# Redesigning a nanobody against a HIRAN domain-containing protein

The target is a HIRAN domain-containing protein from Micrococcaceae, and the sequence here may be only one domain of it. The binder is a nanobody of 122 residues. Both chains are numbered sequentially as shown, not by an antibody scheme.

Target sequence: MKSYRAGYVSAESAKEHLVPGPDGRPPLRLVSSNNGLDLALPSGQLVDYKTLALRHFSIFAFRVVGTGYYDDEDKPRRFRNGQRLGILREPGNEYDPNAVALTAGRPAAKIGYVNKQRAKWVAEMLDSGQELSAIVIQTKSSPRALITTPEMLEYLQRD

Starting nanobody: QVQLVESGGGSVQAGGSLRLSCAASGSTSGITDTGWYRQAPGKQRELVAAIFPGNSTLYADFVKGRFTISRDNAKNTVYLQMNSLKPEDTAVYYCKAFQPLGGRPDIFRSYWGQGTQVTVSS

Structure prediction before any mutation:
């Protein structure tokens, strides 16, 4: 894994760095940083997960919510960066028909949800037949995950 | 609330040109960025070009200057001008647009068009 350089490309210039190569993929890799996992360019500069162009490659980051509800108060669930999460669409959820649950462990157990405001959009992708994969990218008190296609995730995790 | 309709597809000989249109209708206020994608048989859908607020653009490397994305805001239409077409460009072409929800720029809905077939004969 290539060492990163401090500093993010500016929001205004970020899309100029995301030109897809011959394989149709942006020149990005996941790298370890002090904040967990970040998206790095070949230069070592980082691309903020909020960059609008990323959604054209189905790369999305979101906060995992409801984790305290599914934790044992005596044994809080521990996440690690890069941990794969299962994605469970819950169209019959009595509180939110757009609910998208996240699972971890064997046997798989629900650990939380995609944030409600973003859940509608993720649900629409899943309901249209889009395959998605998720990993943990930040583990501190408000865990964050990246959702993307399985193929893009494999690509982003390449050496 | 937003409907996207692609048009302009068809069959052409290699070296020919086509112009695709992606017309948006309905509650189109606030649509920000729009992308053209394509999907060939047996392949994954891939980004061809995108246009952003301020008319900056992003092109896939395989475009190599042959395609141009543009926007006519008065008509709520995004175009893809496709020149020097090759048999490898044969695919269903889709447009996708993003629209912010609830006043938060990182919360949005996206819409796909139904697709238009482009066939390039050798």
């Amino acid at each position: 894994m290539k060492s990163y350089r401090a500093g993010y490309v500016s929001a205004e210039s970020a899309k100029e760095h995301l030109v897809p190569g011959p394989d149709g993929r942006p020149p990005l890799r996941l790298v370890s940083s002090n904040n967990g996992l970040d998206l790095a360019l070949p230069s070592g500069q980082l691309v903020d997960y909020k960059t609008l162009a990323l959604r054209h490659f189905s790369i999305f980051a979101f906060r995992v919510v409801g984790t305290g509800y599914y934790d044992d108060e005596d044994k809080p669930r521990r996440f690690r960066n890069g941990q794969r999460l299962g994605i469970l669409r819950e169209p019959g959820n009595e509180y939110d028909p757009n609910a998208v649950a996240l699972t971890a462990g064997r046997p798989a157990a629900k650990i939380g949800y995609v944030n409600k405001q973003r859940a509608k959009w993720v649900a629409e992708m899943l309901d249209s037949g889009q395959e998605l994969s998720a990993i943990v990218i930040q583990t501190k008190s408000s865990p964050r995950a990246l959702i993307t296609t399985p193929e893009m995730l494999e690509y982003l995790q390449r050496d | 609330q937003v409907q996207l309709v692609e048009s302009g597809g068809g069959s052409v000989q290699a070296g020919g040109s086509l112009r695709l249109s992606c017309a948006a209708s309905g509650s189109t206020s606030g649509i920000t960025d729009t992308g053209w994608y394509r999907q060939a048989p047996g392949k994954q859908r891939e980004l061809v070009a995108a246009i952003f607020p301020g008319n900056s653009t992003l092109y896939a490397d395989f475009v190599k200057g042959r395609f141009t994305i543009s926007r006519d805001n008065a008509k709520n239409t995004v175009y893809l001008q496709m020149n020097s077409l090759k048999p490898e460009d044969t695919a269903v072409y889709y447009c996708k647009a993003f629209q912010p929800l609830g006043g938060r720029p990182d919360i949005f809905r996206s819409y796909w068009g139904q697709g238009t077939q482009v066939t390039v004969s050798s």

Everything below is computed, poses and outcomes alike: a model's interface score supplies the predictions of binding, and nothing has been measured.

In the starting pose, the nanobody sits on a surface rich in basic and aromatic side chains. Asp33 in CDR1 forms a salt bridge with the target's Arg55 and a hydrogen bond to its His56, while Thr32 also hydrogen-bonds to Arg55. In CDR2, Phe52 lies against the target's Lys15, Leu52, Ala53 and His56, Ser56 hydrogen-bonds to Lys15, and Leu58 covers Val19 and Phe57. CDR3 brings Phe98 and Phe108 to Arg55, with Phe98 also on His56 and Phe108 on Trp121. Its charged residues pair up too: Asp106 with the target's Arg118, and Arg109 with Glu124. Framework residues join in, notably Tyr37 at His56 and Asp61 at Pro20.

This design is the first template. A variant replaces it only if it is predicted to bind better.

## Asp33Leu

Asp33Leu, compared with the template, is predicted to reduce affinity for the target by a wide margin. The template stays as it is. In CDR1, Asp33 holds the salt bridge with the target's Arg55 and the hydrogen bond to His56. Leucine is uncharged and can make neither with its side chain, which probably explains the loss. The model offers no trustworthy pose for this variant, so any new contacts are unknown.

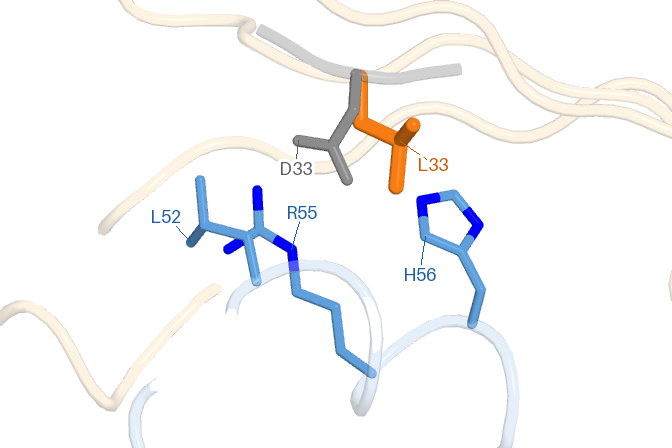
Asp33Leu laid onto the earlier design's pose, with the old side chain gray, the new one orange and the target's Leu52, Arg55 and His56 blue. Here and below, any dashes link polar atoms that lie close in one sampled model; the description keeps to bonds found in a majority of the models.

## Leu58Tyr + Arg109Tyr

With Leu58Tyr + Arg109Tyr in place, the target is predicted to be engaged far worse than by the template, which is kept. Leu58, in CDR2, rests on the target's Val19 and Phe57. Arg109, in CDR3, pairs with Glu124 despite lying near the like-charged Lys120. Tyrosine at 109 cannot keep that salt bridge, a likely part of the cost. The two changes came together, though, and without a reliable pose their effects cannot be separated.

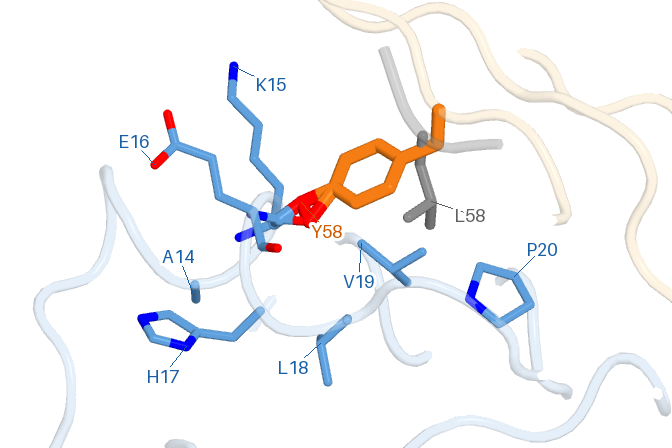
Leu58Tyr beside the target's Lys15, Leu18, Val19 and Pro20.

## Gly35Met + Ser56His

With Gly35Met + Ser56His, predicted binding comes out much weaker than for the template, which carries on unchanged. Gly35, in CDR1, only grazes the target's His56, whereas Ser56, in CDR2, hydrogen-bonds to Lys15 and lies against it. Both replacements are much bulkier than the residues they displace, so crowding is a plausible cause. The interface is not confidently modelled, and nothing here shows which change matters more.

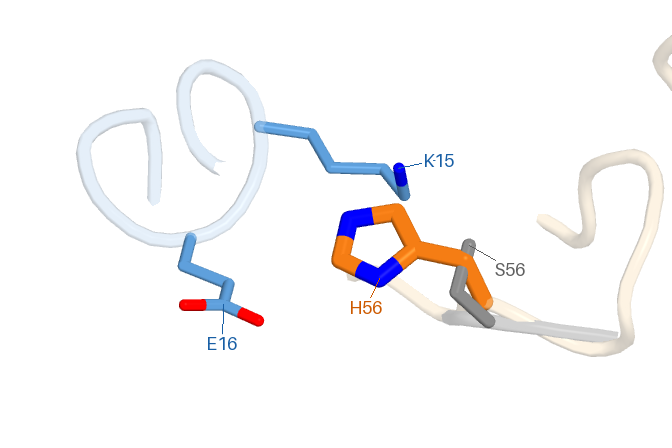
Ser56His laid onto the earlier design's pose, near the target's Lys15 and Glu16.

## Asp33Arg

Asp33Arg, compared with the template, is predicted to reduce affinity for the target severely, so the template remains. This change reverses the charge at the CDR1 position that pairs with the target's Arg55. Arginine would put positive charge where the partner is already positive, and repulsion is the likely problem. No dependable pose emerges to show where the new side chain goes.

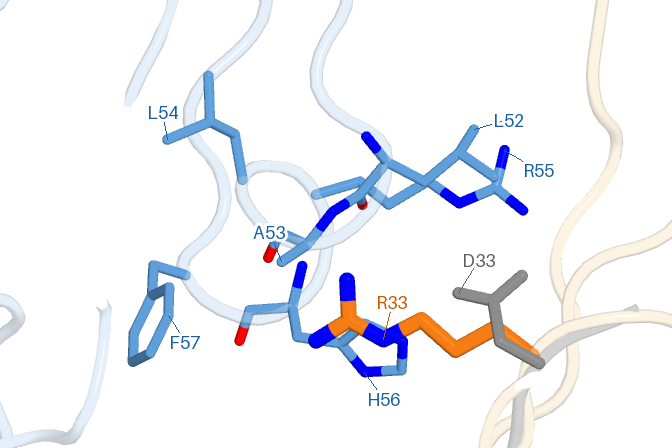
Asp33Arg laid onto the earlier design's pose, near the target's Leu52, Arg55, His56 and Phe57.

## Asp33Leu + Leu58His

With Asp33Leu + Leu58His in place, the target is predicted to be engaged far worse than by the template, and the template is retained. Asp33Leu again gives up the charge that faces the target's Arg55, and that change alone already carries a large predicted loss. Leu58His also swaps a greasy side chain for a more polar one beside Val19 and Phe57. Its own contribution stays hidden, since the pose is again uncertain.

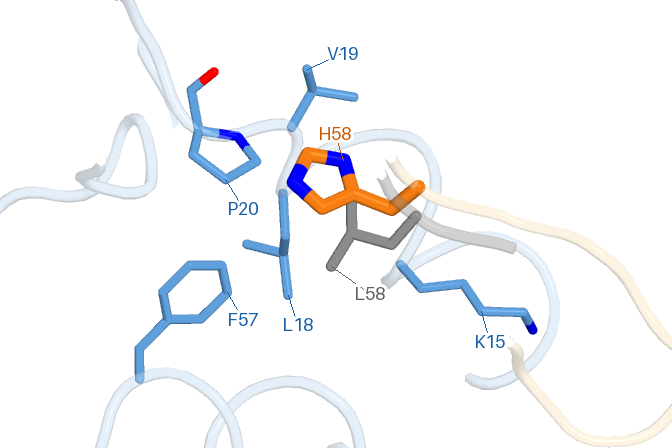
Leu58His laid onto the earlier design's pose, near the target's Lys15, Val19, Pro20 and Phe57.

## Phe52Tyr

With Phe52Tyr, predicted binding comes out much weaker than for the template, which stands. Phe52, in CDR2, is in close contact with the target's Lys15, Leu52, Ala53 and His56. Tyrosine keeps the aromatic ring but adds a polar hydroxyl, which may fit poorly in a contact that includes Leu52 and Ala53. That is only an inference, because the model does not settle on a pose.

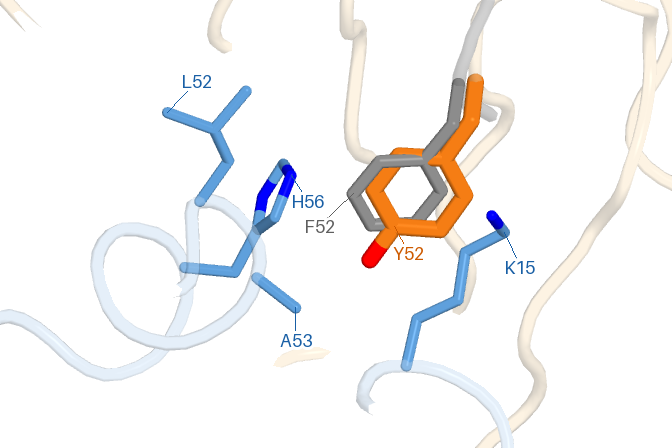
Phe52Tyr beside the target's Lys15, Leu52, Ala53 and His56.

## Tyr59Leu + Phe98Asp

Tyr59Leu + Phe98Asp, compared with the template, is predicted to reduce affinity for the target by a large amount. The template is unchanged. Tyr59, in CDR2, makes only slight contact with the target's Val19 and Pro20, while Phe98, in CDR3, lies across Arg55 and His56. Aspartate could in principle attract Arg55, but it gives up the broad aromatic surface, which may be the greater loss. The pose is unresolved and the two changes are not tested apart.

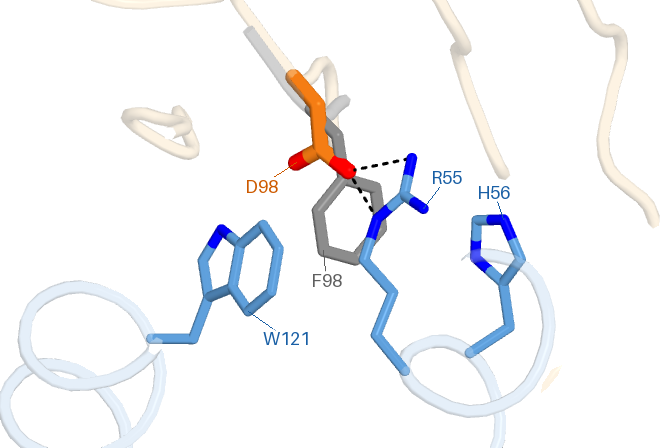
Phe98Asp beside the target's Arg55, His56 and Trp121.

## Phe52Tyr + Pro105Thr

With Phe52Tyr + Pro105Thr in place, the target is predicted to be engaged far worse than by the template, which is not replaced. Phe52Tyr carries a large predicted loss by itself, and the same hydroxyl is added here beside the target's Leu52 and Ala53. Pro105, in CDR3, merely brushes Arg55. Whether threonine there helps or harms cannot be told, as the contacts of this variant are not reliably predicted.

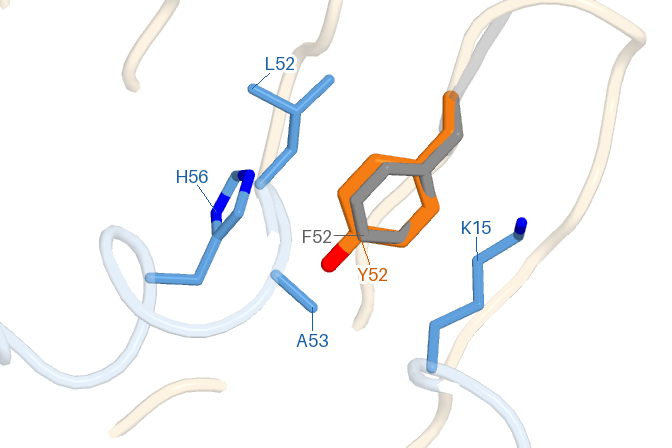
Phe52Tyr laid onto the earlier design's pose, near the target's Lys15, Leu52, Ala53 and His56.

## Ile107Tyr

With Ile107Tyr, predicted binding comes out stronger than for the template, and the variant becomes the new template. Residue 107 is in CDR3 and lies against the target's Gln117 both before and after the change. Tyrosine offers a larger, aromatic surface with a polar group at its end, which may suit the partly polar surroundings better than isoleucine does.

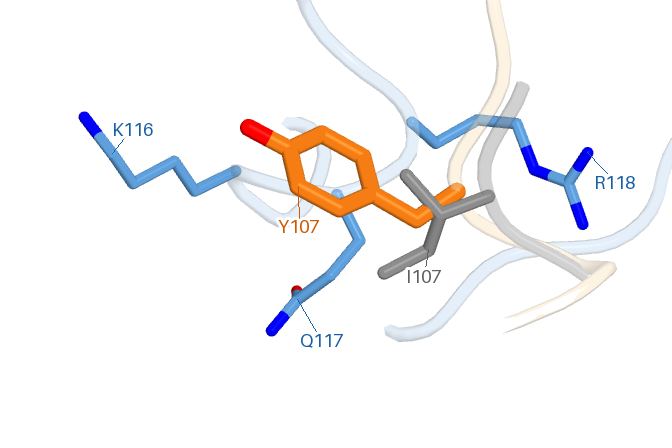
Ile107Tyr beside the target's Lys116, Gln117 and Arg118.

## Thr34Val + Arg104Lys

Thr34Val + Arg104Lys, compared with the template, is predicted to enhance affinity for the target, and both changes are carried forward. The contacts do not explain why. Residue 34, in CDR1, touches the target's His56 only lightly before and after, and residue 104, in CDR3, does the same at Gln117. Both replacements are conservative in size or charge, and neither can be given the credit.

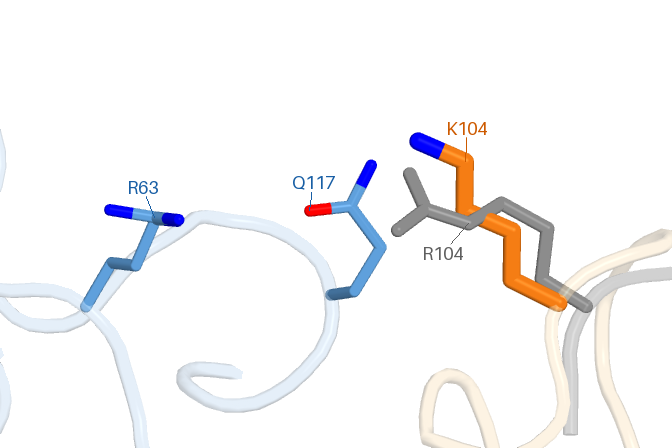
Arg104Lys beside the target's Arg63 and Gln117.

## Gly54Glu + Pro105Leu

With Gly54Glu + Pro105Leu in place, the target is predicted to be engaged better than by the template, so this variant takes over. Neither original residue has a steady contact in the template. Glu54, in CDR2, now forms a salt bridge with the target's Lys15, a natural match of opposite charges. Leu105, in CDR3, covers Leu52, and its backbone hydrogen-bonds to Arg55. Leu58 also reaches Lys15, while Phe108 loses its contact with Arg118. The gain belongs to the pair, not to either change alone.

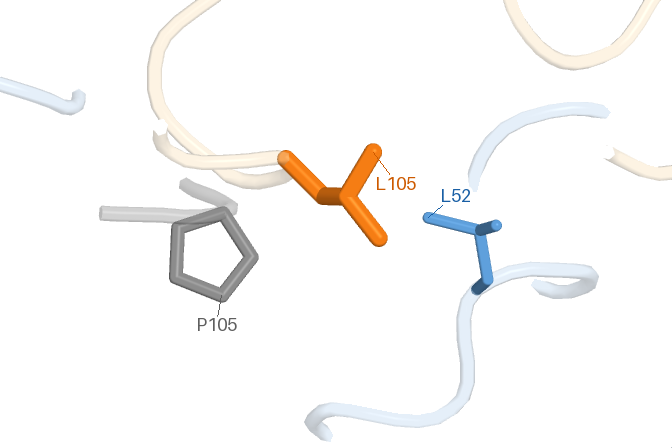
Pro105Leu beside the target's Leu52.

## Ser56Asp

With Ser56Asp, predicted binding comes out weaker than for the template, which is kept. Ser56 hydrogen-bonds to the target's Lys15. Asp56 forms a salt bridge with that lysine instead, but Glu54 loses its own, and Asp33 no longer lies against Leu52. The new acid seems to compete with Glu54 for one positive charge rather than adding a partner.

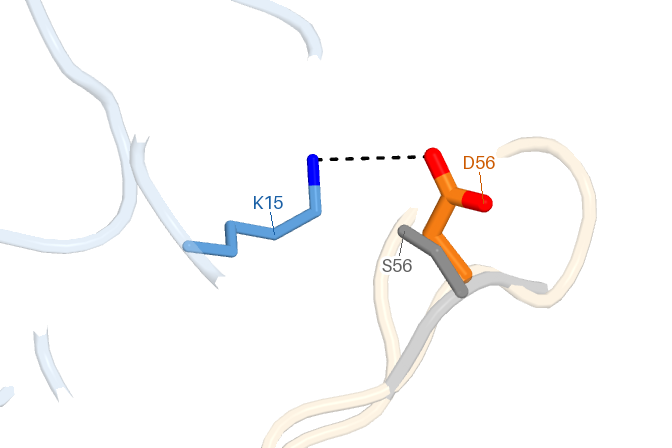
Ser56Asp beside the target's Lys15.

## Phe108Ile

Phe108Ile, compared with the template, is predicted to reduce affinity for the target drastically, and the template remains in place. Phe108, in CDR3, lies against the target's Arg55, Phe60 and Trp121. Isoleucine is still hydrophobic but smaller and not aromatic, so it probably covers this ring-rich patch less well. No pose is firm enough to show what it touches.

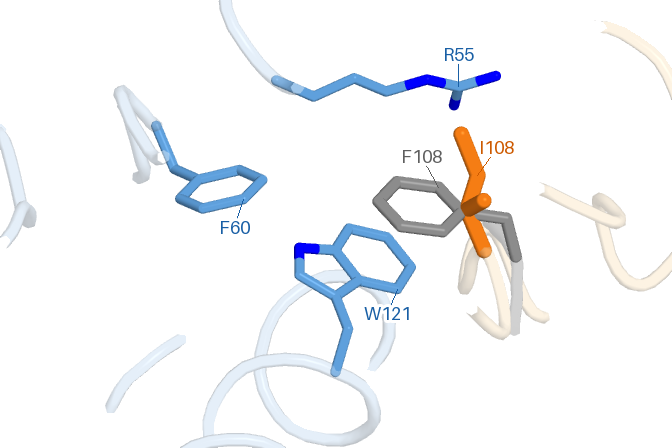
Phe108Ile laid onto the earlier design's pose, near the target's Arg55, Phe60 and Trp121.

## Pro100Ala

With Pro100Ala in place, the target is predicted to be engaged better than by the template, and the alanine is carried forward. Residue 100, in CDR3, has no steady contact with the target before or after. The one recorded gain is elsewhere in the loop, where the backbone of Asp106 hydrogen-bonds to the target's Arg118. Alanine restrains a backbone less than proline does, so a small loop adjustment is possible, but the contacts do not prove it.

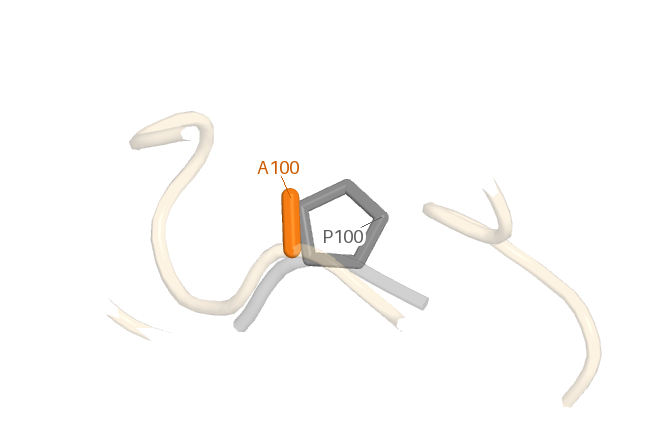
Pro100Ala, with no target residue close enough to be drawn.

## Leu105Pro + Asp106Phe

With Leu105Pro + Asp106Phe, predicted binding comes out stronger than for the template, and the variant replaces it. Leu105Pro restores the starting residue, gives up the backbone hydrogen bond to the target's Arg55 and leaves only light contact there and at Leu52. Asp106 loses its salt bridge and backbone hydrogen bond to Arg118, but Phe106 lies across Lys50, Leu52 and Arg118. Phe98 and Ser110 also gain contact with Trp121, and Glu46 with Gly24. Contacts from Asp33 and Phe52 to Leu52, and from Leu47 to His56, disappear. Broader hydrophobic cover may outweigh the lost polar links, though the two changes cannot be separated.

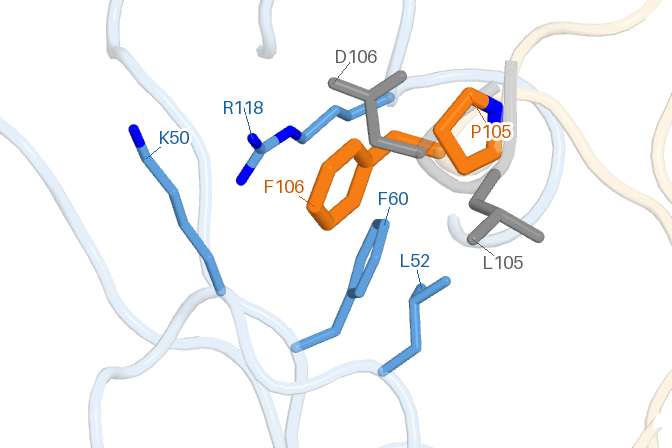
Leu105Pro + Asp106Phe beside the target's Lys50, Leu52, Phe60 and Arg118.

## The final design

The last variant is the overall best, predicted to bind far better than the starting design, with a confidently modelled interface. It differs from the start by Thr34Val, Gly54Glu, Pro100Ala, Arg104Lys, Asp106Phe and Ile107Tyr.

Final nanobody: QVQLVESGGGSVQAGGSLRLSCAASGSTSGITDVGWYRQAPGKQRELVAAIFPENSTLYADFVKGRFTISRDNAKNTVYLQMNSLKPEDTAVYYCKAFQALGGKPFYFRSYWGQGTQVTVSS

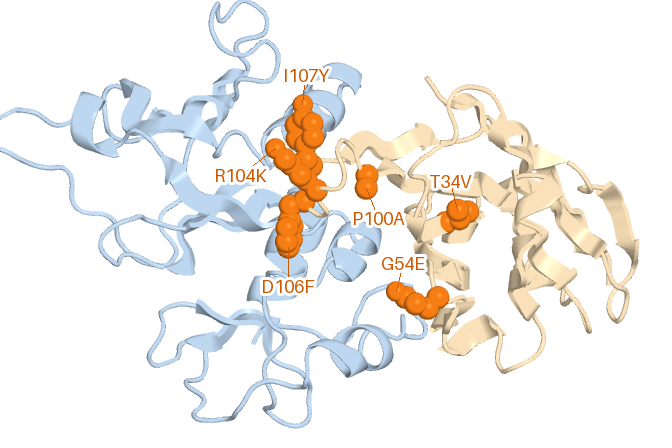
The whole final complex, with the target pale blue, the binder pale orange and the side chains that differ from the start shown as orange spheres.

## What this target wants from a binder

The predictions favor an acid at position 33, facing the target's Arg55 and His56. Losing the charge and reversing it both carry large predicted costs.

They also favor aromatic side chains at 52 and 108. At 52, phenylalanine is preferred even to tyrosine; at 108, isoleucine is a poor substitute. Phenylalanine at 98 looks valuable against Arg55, His56 and Trp121, but its only replacement came with another change.

Around Gln117 and Lys120, tyrosine at 107 is favored over isoleucine. Phenylalanine at 106 appears useful across Lys50, Leu52 and Arg118, with the caveat that it arrived alongside Leu105Pro. So a salt bridge to Arg118 is not indispensable.

Near Lys15, small, polar Ser56 is the safer choice. Aspartate there is predicted to weaken binding when Glu54 is already present, and histidine failed only in company with Gly35Met. Glu54 itself came in with a favorable pair, but its salt bridge is not among the final design's confident contacts.

Keeping Leu58 by Val19 and Arg109 by Glu124 is prudent, although neither was tested alone. Above all, the predictions advise against removing the acid at 33 or trimming the aromatic surface at 108, and they suggest that residues without direct contact, such as 100, can still matter.